# Reading a Helix Against a Small Helical Target: A Minibinder and a DUF3572 Domain

The target is a DUF3572 domain-containing protein from Devosia; the chain used here may be only one domain of it. The binder is a minibinder of 89 residues. All structures and binding outcomes here are computed predictions; none has been measured in a laboratory.

Target sequence: MTFTSRFPEDEKKQKSTSHKQFAEAALGYLAAAPDELARFMAAAGYDPDQLRSAIDSNELDLALMDYFATNEPALLAMCSNMKLDVESFMAAWRRLNGAL

Starting binder sequence: SRREELKKFVEERYNEIKEKLKEKGVKDYELELKEDEDNFYLYVRVGDKELKLRGSIDGGSIALKILYFILSYFEVLDAIDAYVKKASQ

A model of the two together, with the target as the first chain:
């Protein structure tokens, strides 16, 4: 059987999919937080039509990650509300930006 | 339930629009909230600007339905602000 692959493989799989899950959670949080959604849209340069067009895009996922990663009060509130680990979010964001 | 969650959300936005119109002293408006088995409808007219919002109850992600509705709600707020600015010169 495959005892040798149980740790490294699982770690890689979790890391490779986690930023999409964080971005989806962030968008879900913003949907229920109109004031924060408006702040995100202003900071990222979206008007309502542009945000509608960006749904499901990689560009929106990255913008969501960047917004929360650079906005600690918003990040803490989102992670608390969505039951997310802040350090895991930041690790996923660092991977997207090539940080080591 | 999903229906009750969406209904509460739509009613809150309706009330916020009504309070903003009242606060700004806007008289030339229409505001109506309706529902049927599958949808909530919010109709807003401010001066010559008309906006029709629909929130579907059936199928799909509740978060996406709320998101699409709130984006239209922002357009309503912008329309009210534009009307007030124009009327107040």
């Amino acid at each position: 059987m495959t005892f040798t692959s149980r740790f490294p493989e699982d770690e890689k799989k979790q890391k490779s999919t986690s930023h999409k899950q964080f971005a989806e959670a962030a968008l879900g949080y913003l949907a229920a937080a109109p004031d924060e959604l408006a702040r995100f849209m202003a900071a990222a340069g979206y008007d309502p039509d542009q945000l509608r067009s960006a749904i499901d895009s990689n560009e929106l996922d990255l913008a969501l990650m960047d917004y929360f990663a650079t906005n600690e009060p918003a990040l803490l509130a989102m992670c608390s509300n969505m039951k997310l680990d802040v350090e895991s979010f930041m690790a996923a964001w660092r991977r997207l930006n090539g940080a080591l | 339930s999903r229906r009750e969650e969406l209904k509460k959300f739509v009613e809150e936005r309706y009330n916020e629009i009504k309070e903003k119109l009242k606060e700004k002293g806007v008289k030339d408006y229409e505001l109506e909230l309706k529902e049927d088995e599958d949808n909530f409808y919010l109709y807003v007219r401010v001066g010559d600007k008309e906006l029709k919002l629909r929130g579907s109850i059936d199928g799909g992600s509740i978060a996406l339905k709320i998101l699409y509705f709130i984006l239209s709600y922002f357009e309503v707020l912008d329309a009210i602000d534009a009307y007030v600015k124009k009327a107040s010169q």

The starting design lays its second helix across a mostly helical patch of the target. At one end, the binder's Leu64 rests against the target's Ile55, a loop residue. Next come the binder's Ile66 on target Ala31, and Leu67 among target Leu27, Ala31 and Leu37. Tyr68 touches target Arg52 and Ile55, and Ile70 meets target Pro34. Leu71 sits among target Met41, Pro48, Leu51 and Arg52, while Phe74 covers target Pro34, Leu37, Ala38 and Met41. The polar edge belongs to the binder's Ser72, which hydrogen-bonds to target Arg52, and Glu75, which forms a salt bridge with Arg52 and touches Pro48 but lies close to the like-charged Asp49.

Each design below changes the working design, meaning the best one so far. Try to answer each question before reading on.

## The second helix, from Ala31 to Arg52

If you have time, could you check whether the mutations isoleucine 70 to arginine, leucine 71 to phenylalanine and phenylalanine 74 to tyrosine give the target a stronger partner than the working design?

Prediction: No, a far weaker one, so the working design stays. The three original side chains cover target Pro34, Leu37, Met41 and Leu51 with greasy surface. With all three replaced, the model no longer places the binder reliably, so the new contacts cannot be read. A likely factor is polarity: arginine brings a charge, and tyrosine a hydroxyl, to a largely hydrophobic surface. The mutations come together, so none can be singled out.

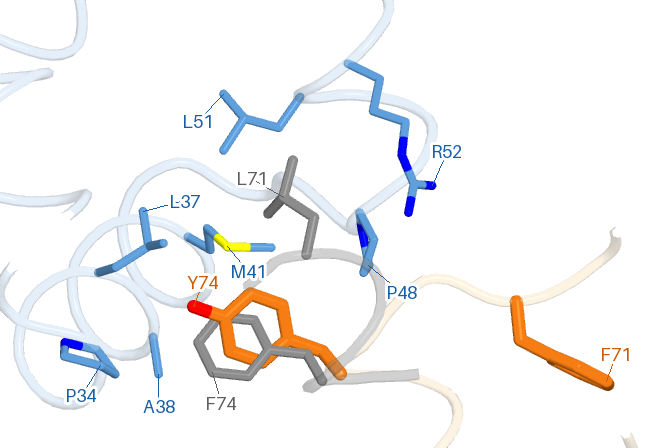
Leucine 71 to phenylalanine and phenylalanine 74 to tyrosine, laid onto the earlier design's pose, near target Pro34, Leu37, Met41 and Leu51; the old side chains are gray, the new ones orange and the target's residues blue. Dashes in these pictures mark polar contacts in a single prediction; only those that persist from model to model count as bonds in the text.

After isoleucine 66 to threonine and leucine 71 to glutamine, does the binder hold the target more or less avidly?

Prediction: Far less avidly, it seems, and the working design is unchanged. Ile66 starts out against target Ala31, and Leu71 among Met41, Pro48, Leu51 and Arg52. The model gives no dependable placement for either replacement. Both mutations trade a hydrophobic side chain for a polar one, which probably suits this surface poorly, though the pair cannot be separated.

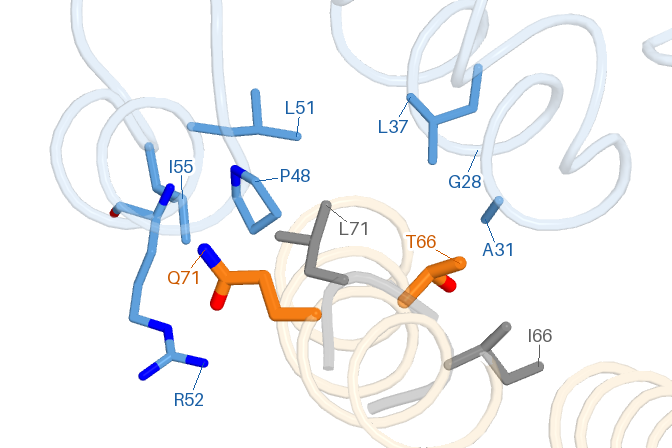
Isoleucine 66 to threonine and leucine 71 to glutamine, with target Ala31, Pro48, Leu51 and Arg52 among the residues drawn.

Are leucine 67 to valine and leucine 71 to serine favourable or unfavourable for binding?

Prediction: Strongly unfavourable; the working design carries on as before. Leu67 fills the space between target Leu27, Ala31 and Leu37, and Leu71 does similar work further along the helix. Once both are changed, the modelled interface is too uncertain to interpret. Each new side chain is smaller, and serine is also polar, so lost hydrophobic contact is a reasonable inference. How much each mutation contributes stays open.

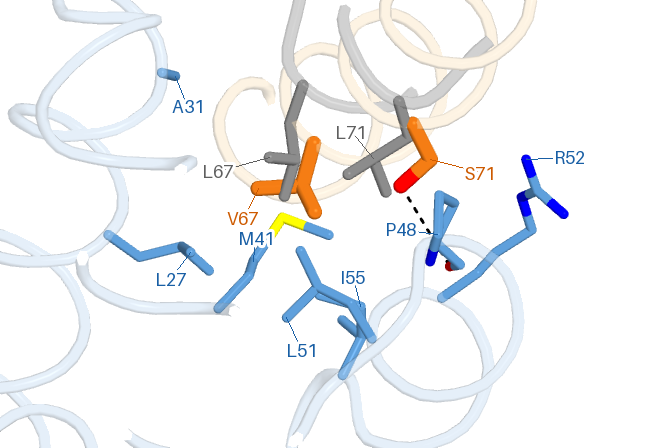
Leucine 67 to valine and leucine 71 to serine, with target Leu27, Ala31, Met41 and Leu51 among the residues drawn.

Estimate whether leucine 71 to glutamine, serine 72 to threonine and glutamate 75 to valine improve, impair or maintain binding.

Prediction: They likely impair it, and by a large margin, so the working design is kept. Before the change, Leu71 supplies hydrophobic contact, Ser72 a hydrogen bond to target Arg52, and Glu75 a salt bridge to the same arginine. Afterwards the binder has no trustworthy position in the model. Valine cannot pair with Arg52 as glutamate does, which may matter, but glutamine 71 and threonine 72 arrive at the same time.

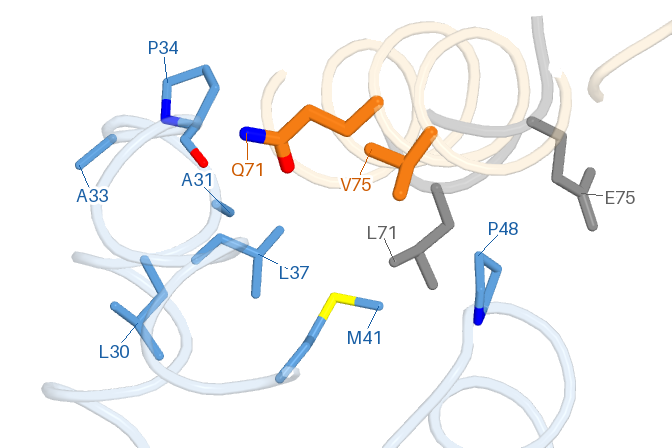
Leucine 71 to glutamine and glutamate 75 to valine, laid onto the earlier design's pose, with target Pro34, Leu37, Met41 and Pro48 among the residues drawn.

Could you check whether isoleucine 62 to valine and glutamate 75 to phenylalanine make a stronger partner than the working design?

Prediction: No, a much weaker one, and the working design holds its place. Ile62 has no lasting contact with the target at the outset, whereas Glu75 pairs with target Arg52 and touches Pro48. The new arrangement is not modelled with confidence. Phenylalanine removes the negative charge facing Arg52, a plausible cause, although the mutation at 62 has not been tested apart from it.

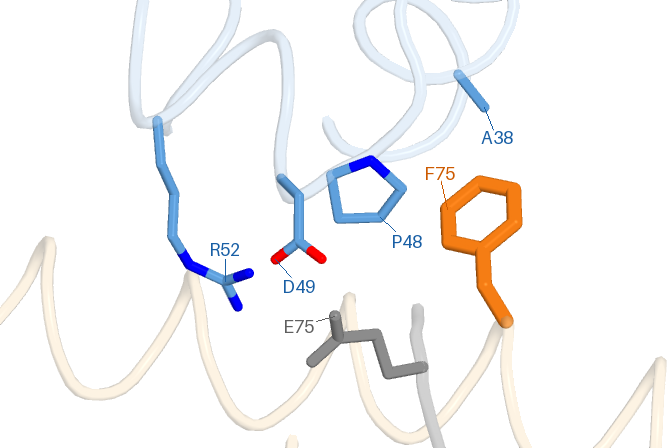
Glutamate 75 to phenylalanine, laid onto the earlier design's pose, near target Ala38, Pro48, Asp49 and Arg52.

## The Pro34 corner and the Ile55 end

After aspartate 58 to lysine and isoleucine 70 to valine, does the binder hold the target more or less avidly?

Prediction: Far more avidly, it seems, and this becomes the new working design. Residue 58 lies in a loop and has no steady contact with the target before or after. Ile70 touches target Pro34; Val70 touches both Pro34 and Leu37. The binder's first helix now joins in, with Phe9 against target Ala32 and Pro34 and Arg13 against Pro34, while Tyr68 gives up Ile55. The slimmer valine may let the helices settle closer, but lysine 58 comes with it and the credit cannot be divided.

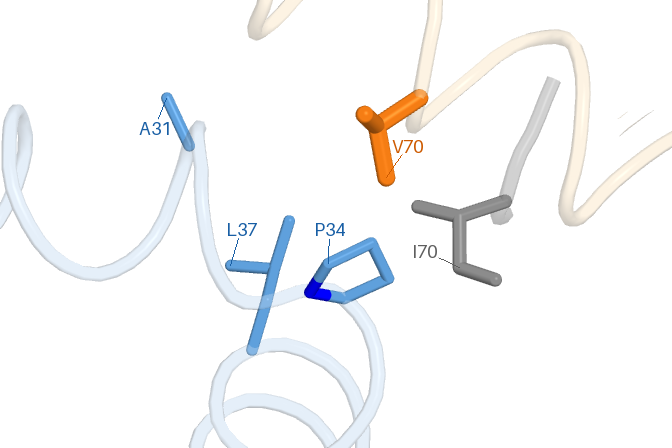
Isoleucine 70 to valine, near target Ala31, Pro34 and Leu37.

Are alanine 63 to serine and leucine 64 to isoleucine favourable or unfavourable for binding?

Prediction: Neither; the two designs look about equal, and the working design is retained. Ala63 only grazes target Ala31, and Ser63 grazes Gly28 as well. Leu64 sits firmly on target Ile55, while Ile64 makes lighter contact with Leu27 and Ile55. Meanwhile the binder's Leu67 and Tyr68 both pick up Ile55. These small gains and losses may simply offset one another, as both mutations are mild.

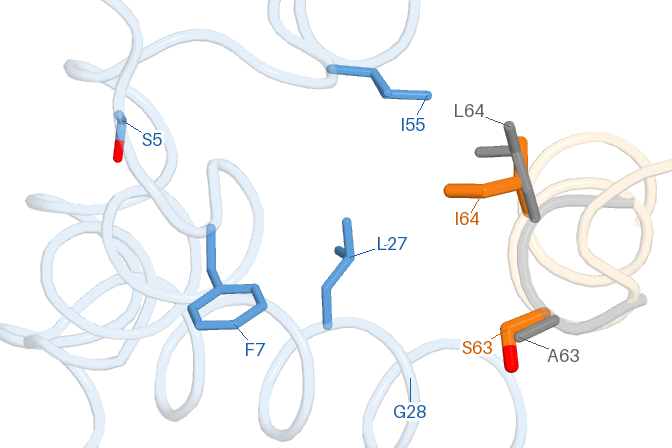
Alanine 63 to serine and leucine 64 to isoleucine, with target Leu27, Gly28 and Ile55 among the residues drawn.

## The first helix and its neighbours

Estimate whether phenylalanine 9 to tryptophan and leucine 67 to phenylalanine improve, impair or maintain binding.

Prediction: They likely impair it severely, and the working design stands. Phe9 lies on target Ala32 and Pro34, and Leu67 on Leu27, Ala31 and Leu37. Neither replacement ends up in a position the model supports. Both are bulkier than what they replace, so crowding is a fair guess, with no way to tell which of them matters more.

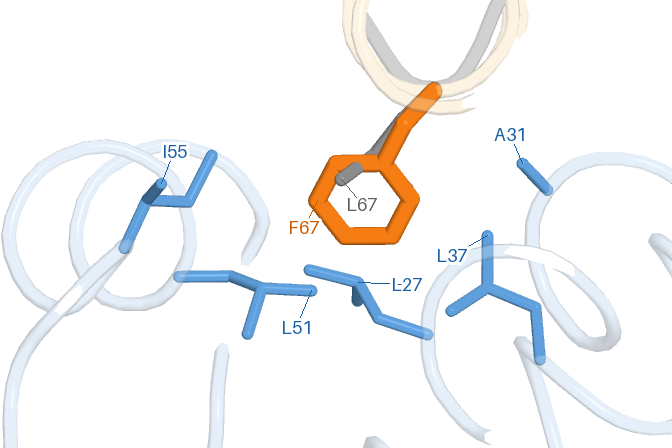
Leucine 67 to phenylalanine, near target Leu27, Ala31, Leu37, Leu51 and Ile55.

Could you check whether arginine 2 to phenylalanine and phenylalanine 9 to tyrosine give the target a stronger partner?

Prediction: No, a weaker one, so the working design does not change. Residue 2 has no steady contact with the target in either version. Tyr9 keeps Phe9's contacts with target Ala32 and Pro34, and its side chain adds a hydrogen bond to the backbone of target Ala31. The binder's Tyr68 also gains Ile55, but Arg13 loses Pro34. On balance, these contacts do not explain the weaker prediction.

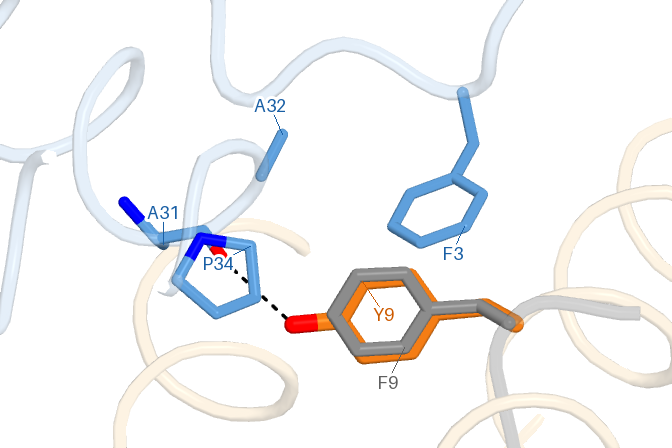
Phenylalanine 9 to tyrosine, near target Phe3, Ala31, Ala32 and Pro34.

## Back along the second helix

After glycine 60 to isoleucine, leucine 71 to aspartate and serine 72 to tryptophan, does the binder hold the target more or less avidly?

Prediction: Far less avidly, it seems, leaving the working design in place. Gly60 is a loop residue without steady contact, Leu71 sits among target Met41, Pro48, Leu51 and Arg52, and Ser72 hydrogen-bonds to Arg52. The mutated interface cannot be modelled reliably. Aspartate brings a charge to a mostly hydrophobic spot, a likely problem, though the other two mutations could also contribute.

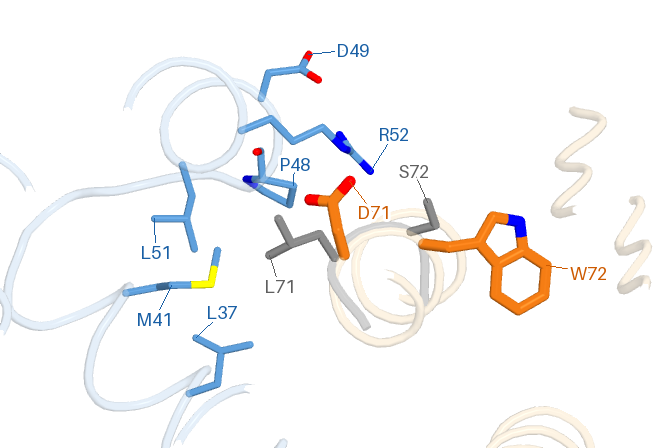
Leucine 71 to aspartate and serine 72 to tryptophan, laid onto the earlier design's pose, with target Met41, Pro48, Leu51 and Arg52 among the residues drawn.

Are leucine 64 to phenylalanine and valine 70 to alanine favourable or unfavourable for binding?

Prediction: Markedly unfavourable; the working design remains. Leu64 covers target Ile55, and Val70 touches Pro34 and Leu37. The model offers no firm placement once both change. Alanine is smaller than valine and may leave Pro34 and Leu37 poorly covered, but the larger phenylalanine at 64 could be as much to blame.

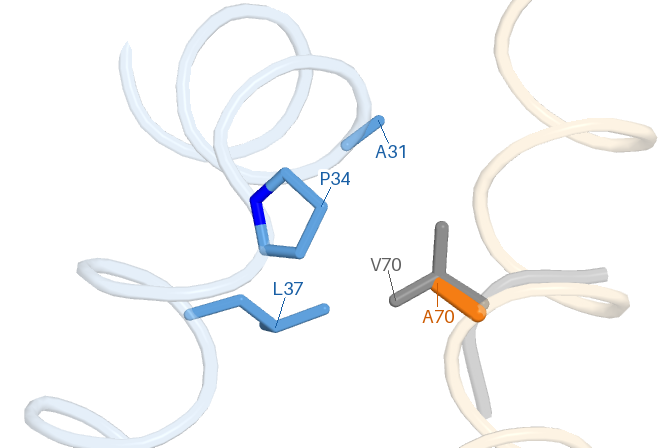
Valine 70 to alanine, near target Ala31, Pro34 and Leu37.

Estimate whether leucine 64 to isoleucine and isoleucine 66 to phenylalanine improve, impair or maintain binding.

Prediction: They likely impair it, and the working design is kept. Ile64 preserves the contact with target Ile55, and the binder's Tyr68 gains that residue too. Phe66, however, loses Ile66's contact with target Ala31. Isoleucine 64 looks neutral when paired earlier with serine 63, so suspicion falls on the bulkier phenylalanine, without proof.

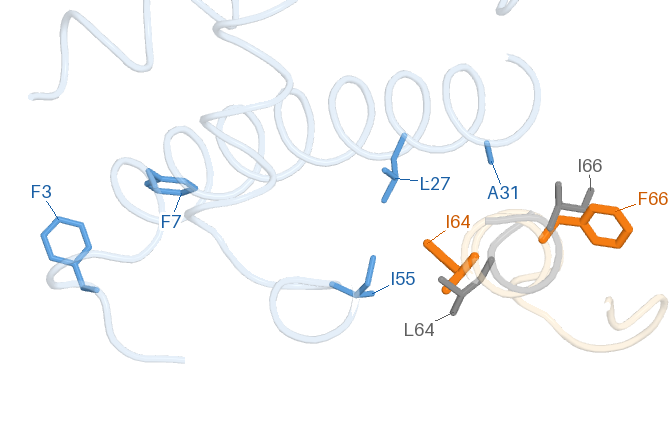
Leucine 64 to isoleucine and isoleucine 66 to phenylalanine, with target Leu27, Ala31 and Ile55 among the residues drawn.

## The Arg52 edge

Could you check whether glycine 55 to leucine, serine 72 to aspartate and glutamate 75 to aspartate make a stronger partner than the working design?

Prediction: Yes, a stronger one, and it becomes the working design. Binder residue 55 has no steady contact with the target, either as glycine or as leucine. Ser72's hydrogen bond to target Arg52 becomes a salt bridge from Asp72. Asp75 keeps its own salt bridge to Arg52 and stays near the like-charged Asp49, but no longer touches Pro48. Elsewhere, Leu67 and Tyr68 reach target Ile55, and Leu71's backbone hydrogen-bonds to Arg52. A second negative charge facing Arg52 is a plausible benefit, though the three mutations are not separated.

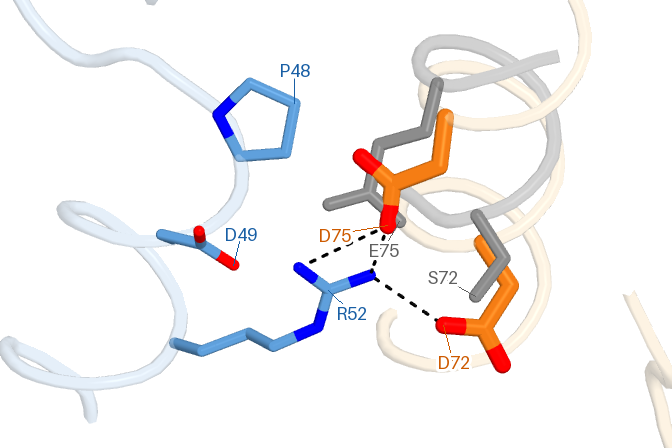
Serine 72 to aspartate and glutamate 75 to aspartate, near target Pro48, Asp49 and Arg52.

## From Ile55 across to Pro34

After isoleucine 66 to leucine, leucine 67 to tryptophan and tyrosine 68 to valine, does the binder hold the target more or less avidly?

Prediction: Far less avidly, it seems, and the working design stays as it is. Leu66 still touches target Ala31, and Trp67 keeps all of Leu67's contacts while adding Leu51. Val68, by contrast, loses Tyr68's contacts with Arg52 and Ile55, and the binder's Leu71 loses Met41. The smaller valine probably cannot replace tyrosine's broad surface, but the cost of tryptophan 67 remains unknown.

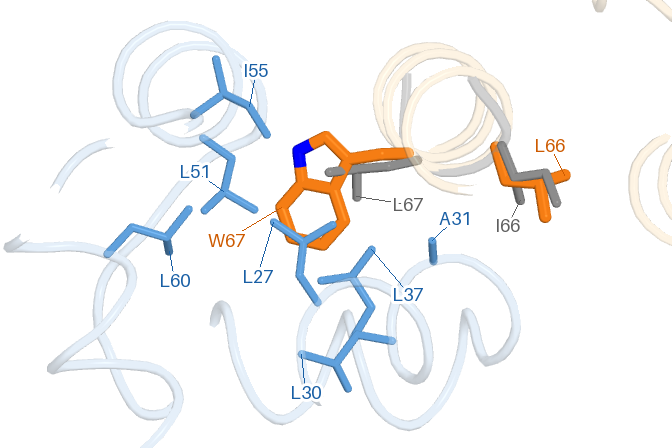
Isoleucine 66 to leucine and leucine 67 to tryptophan, with target Leu27, Ala31, Leu51 and Ile55 among the residues drawn.

Are glutamate 11 to glutamine, valine 70 to serine and aspartate 75 to phenylalanine favourable or unfavourable for binding?

Prediction: Very unfavourable, so the working design is not replaced. Residue 11 has no steady contact in either form. Ser70 makes only light contact with target Ala31, Pro34 and Leu37, where Val70 sits firmly on the last two. Phe75 gains Pro48 but gives up the salt bridge with Arg52. The binder's Phe9 also loses Ala32, Leu67 loses Ile55, and Leu71 loses its backbone hydrogen bond. Lost charge pairing and lost hydrophobic contact both fit the result, and their shares are unclear.

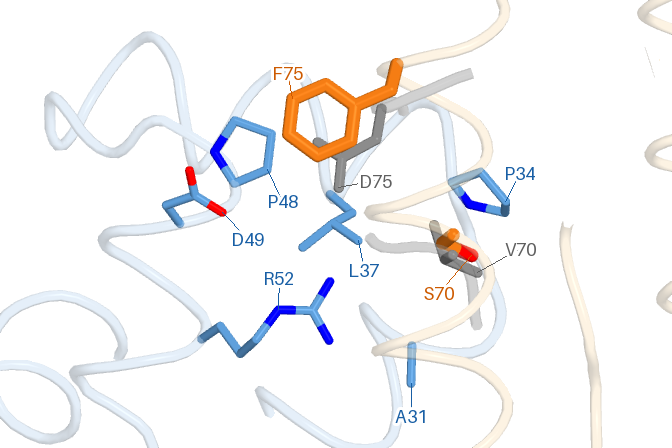
Valine 70 to serine and aspartate 75 to phenylalanine, with target Pro34, Leu37, Pro48 and Arg52 among the residues drawn.

Estimate whether phenylalanine 9 to valine and leucine 71 to tyrosine improve, impair or maintain binding.

Prediction: They likely impair it greatly, and the working design is untouched. Phe9 touches target Ala32 and Pro34; Leu71 lies among Met41, Pro48, Leu51 and Arg52, with its backbone hydrogen-bonded to Arg52. The model cannot settle the altered interface. Valine offers less surface than phenylalanine, and tyrosine is larger and more polar than leucine, so either change could do harm.

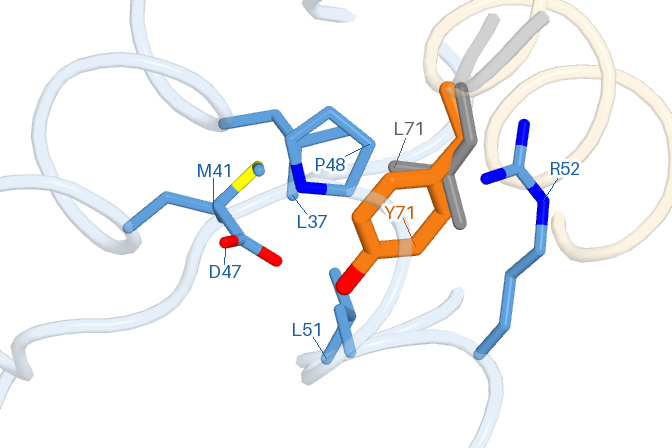
Leucine 71 to tyrosine, laid onto the earlier design's pose, with target Met41, Pro48, Leu51 and Arg52 among the residues drawn.

## The whole interface

The best design overall is the one that adds leucine 55, aspartate 72 and aspartate 75 to the earlier lysine 58 and valine 70. It is predicted to bind far more strongly than the starting design.

Final binder sequence: SRREELKKFVEERYNEIKEKLKEKGVKDYELELKEDEDNFYLYVRVGDKELKLRLSIKGGSIALKILYFVLDYFDVLDAIDAYVKKASQ

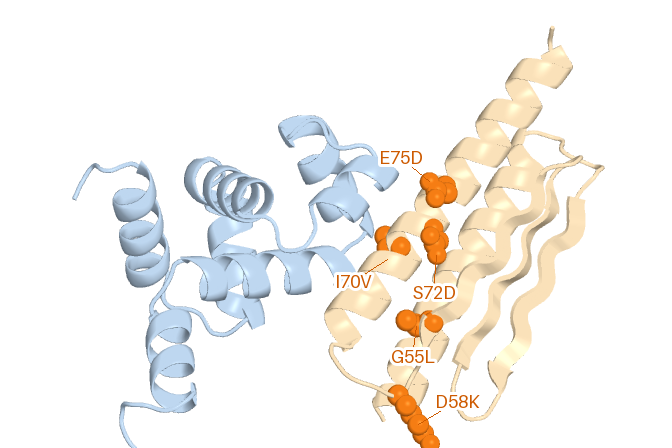
The whole final complex, with the target in pale blue, the binder in pale orange and the side chains that differ from the start as orange spheres.

## What this target wants from a binder

The predictions favor a second helix with a hydrophobic face and an acidic edge. Leucine at 71 is the safest choice among target Met41, Pro48 and Leu51: phenylalanine, tyrosine, glutamine, serine and aspartate all appear in much weaker designs, though always beside other mutations. Leucine at 67 follows the same pattern, with valine, phenylalanine and tryptophan all in designs that fare far worse.

At 70, facing target Pro34 and Leu37, valine is favored over isoleucine, alanine, serine and arginine, which points to a mid-sized hydrophobic side chain. At 64, leucine and isoleucine both reach Ile55, and phenylalanine looks riskier. Isoleucine at 66 suits the small Ala31 better than threonine or phenylalanine seems to; leucine keeps the contact, but its own effect is unresolved. Keeping tyrosine at 68 and phenylalanine at 74 is prudent, though each is tested only once and in company. On the first helix, phenylalanine at 9 is preferred to tryptophan, tyrosine or valine, with the same caution.

Target Arg52 calls for negative charge. Aspartate at 72 and 75 is the favored pairing, while valine or phenylalanine at 75 gives up a salt bridge. Asp49 lies close by, so acid placed there carries some cost from like charges. Above all, the predictions advise against putting polar or charged groups on the hydrophobic face, or oversized side chains where the fit is already close.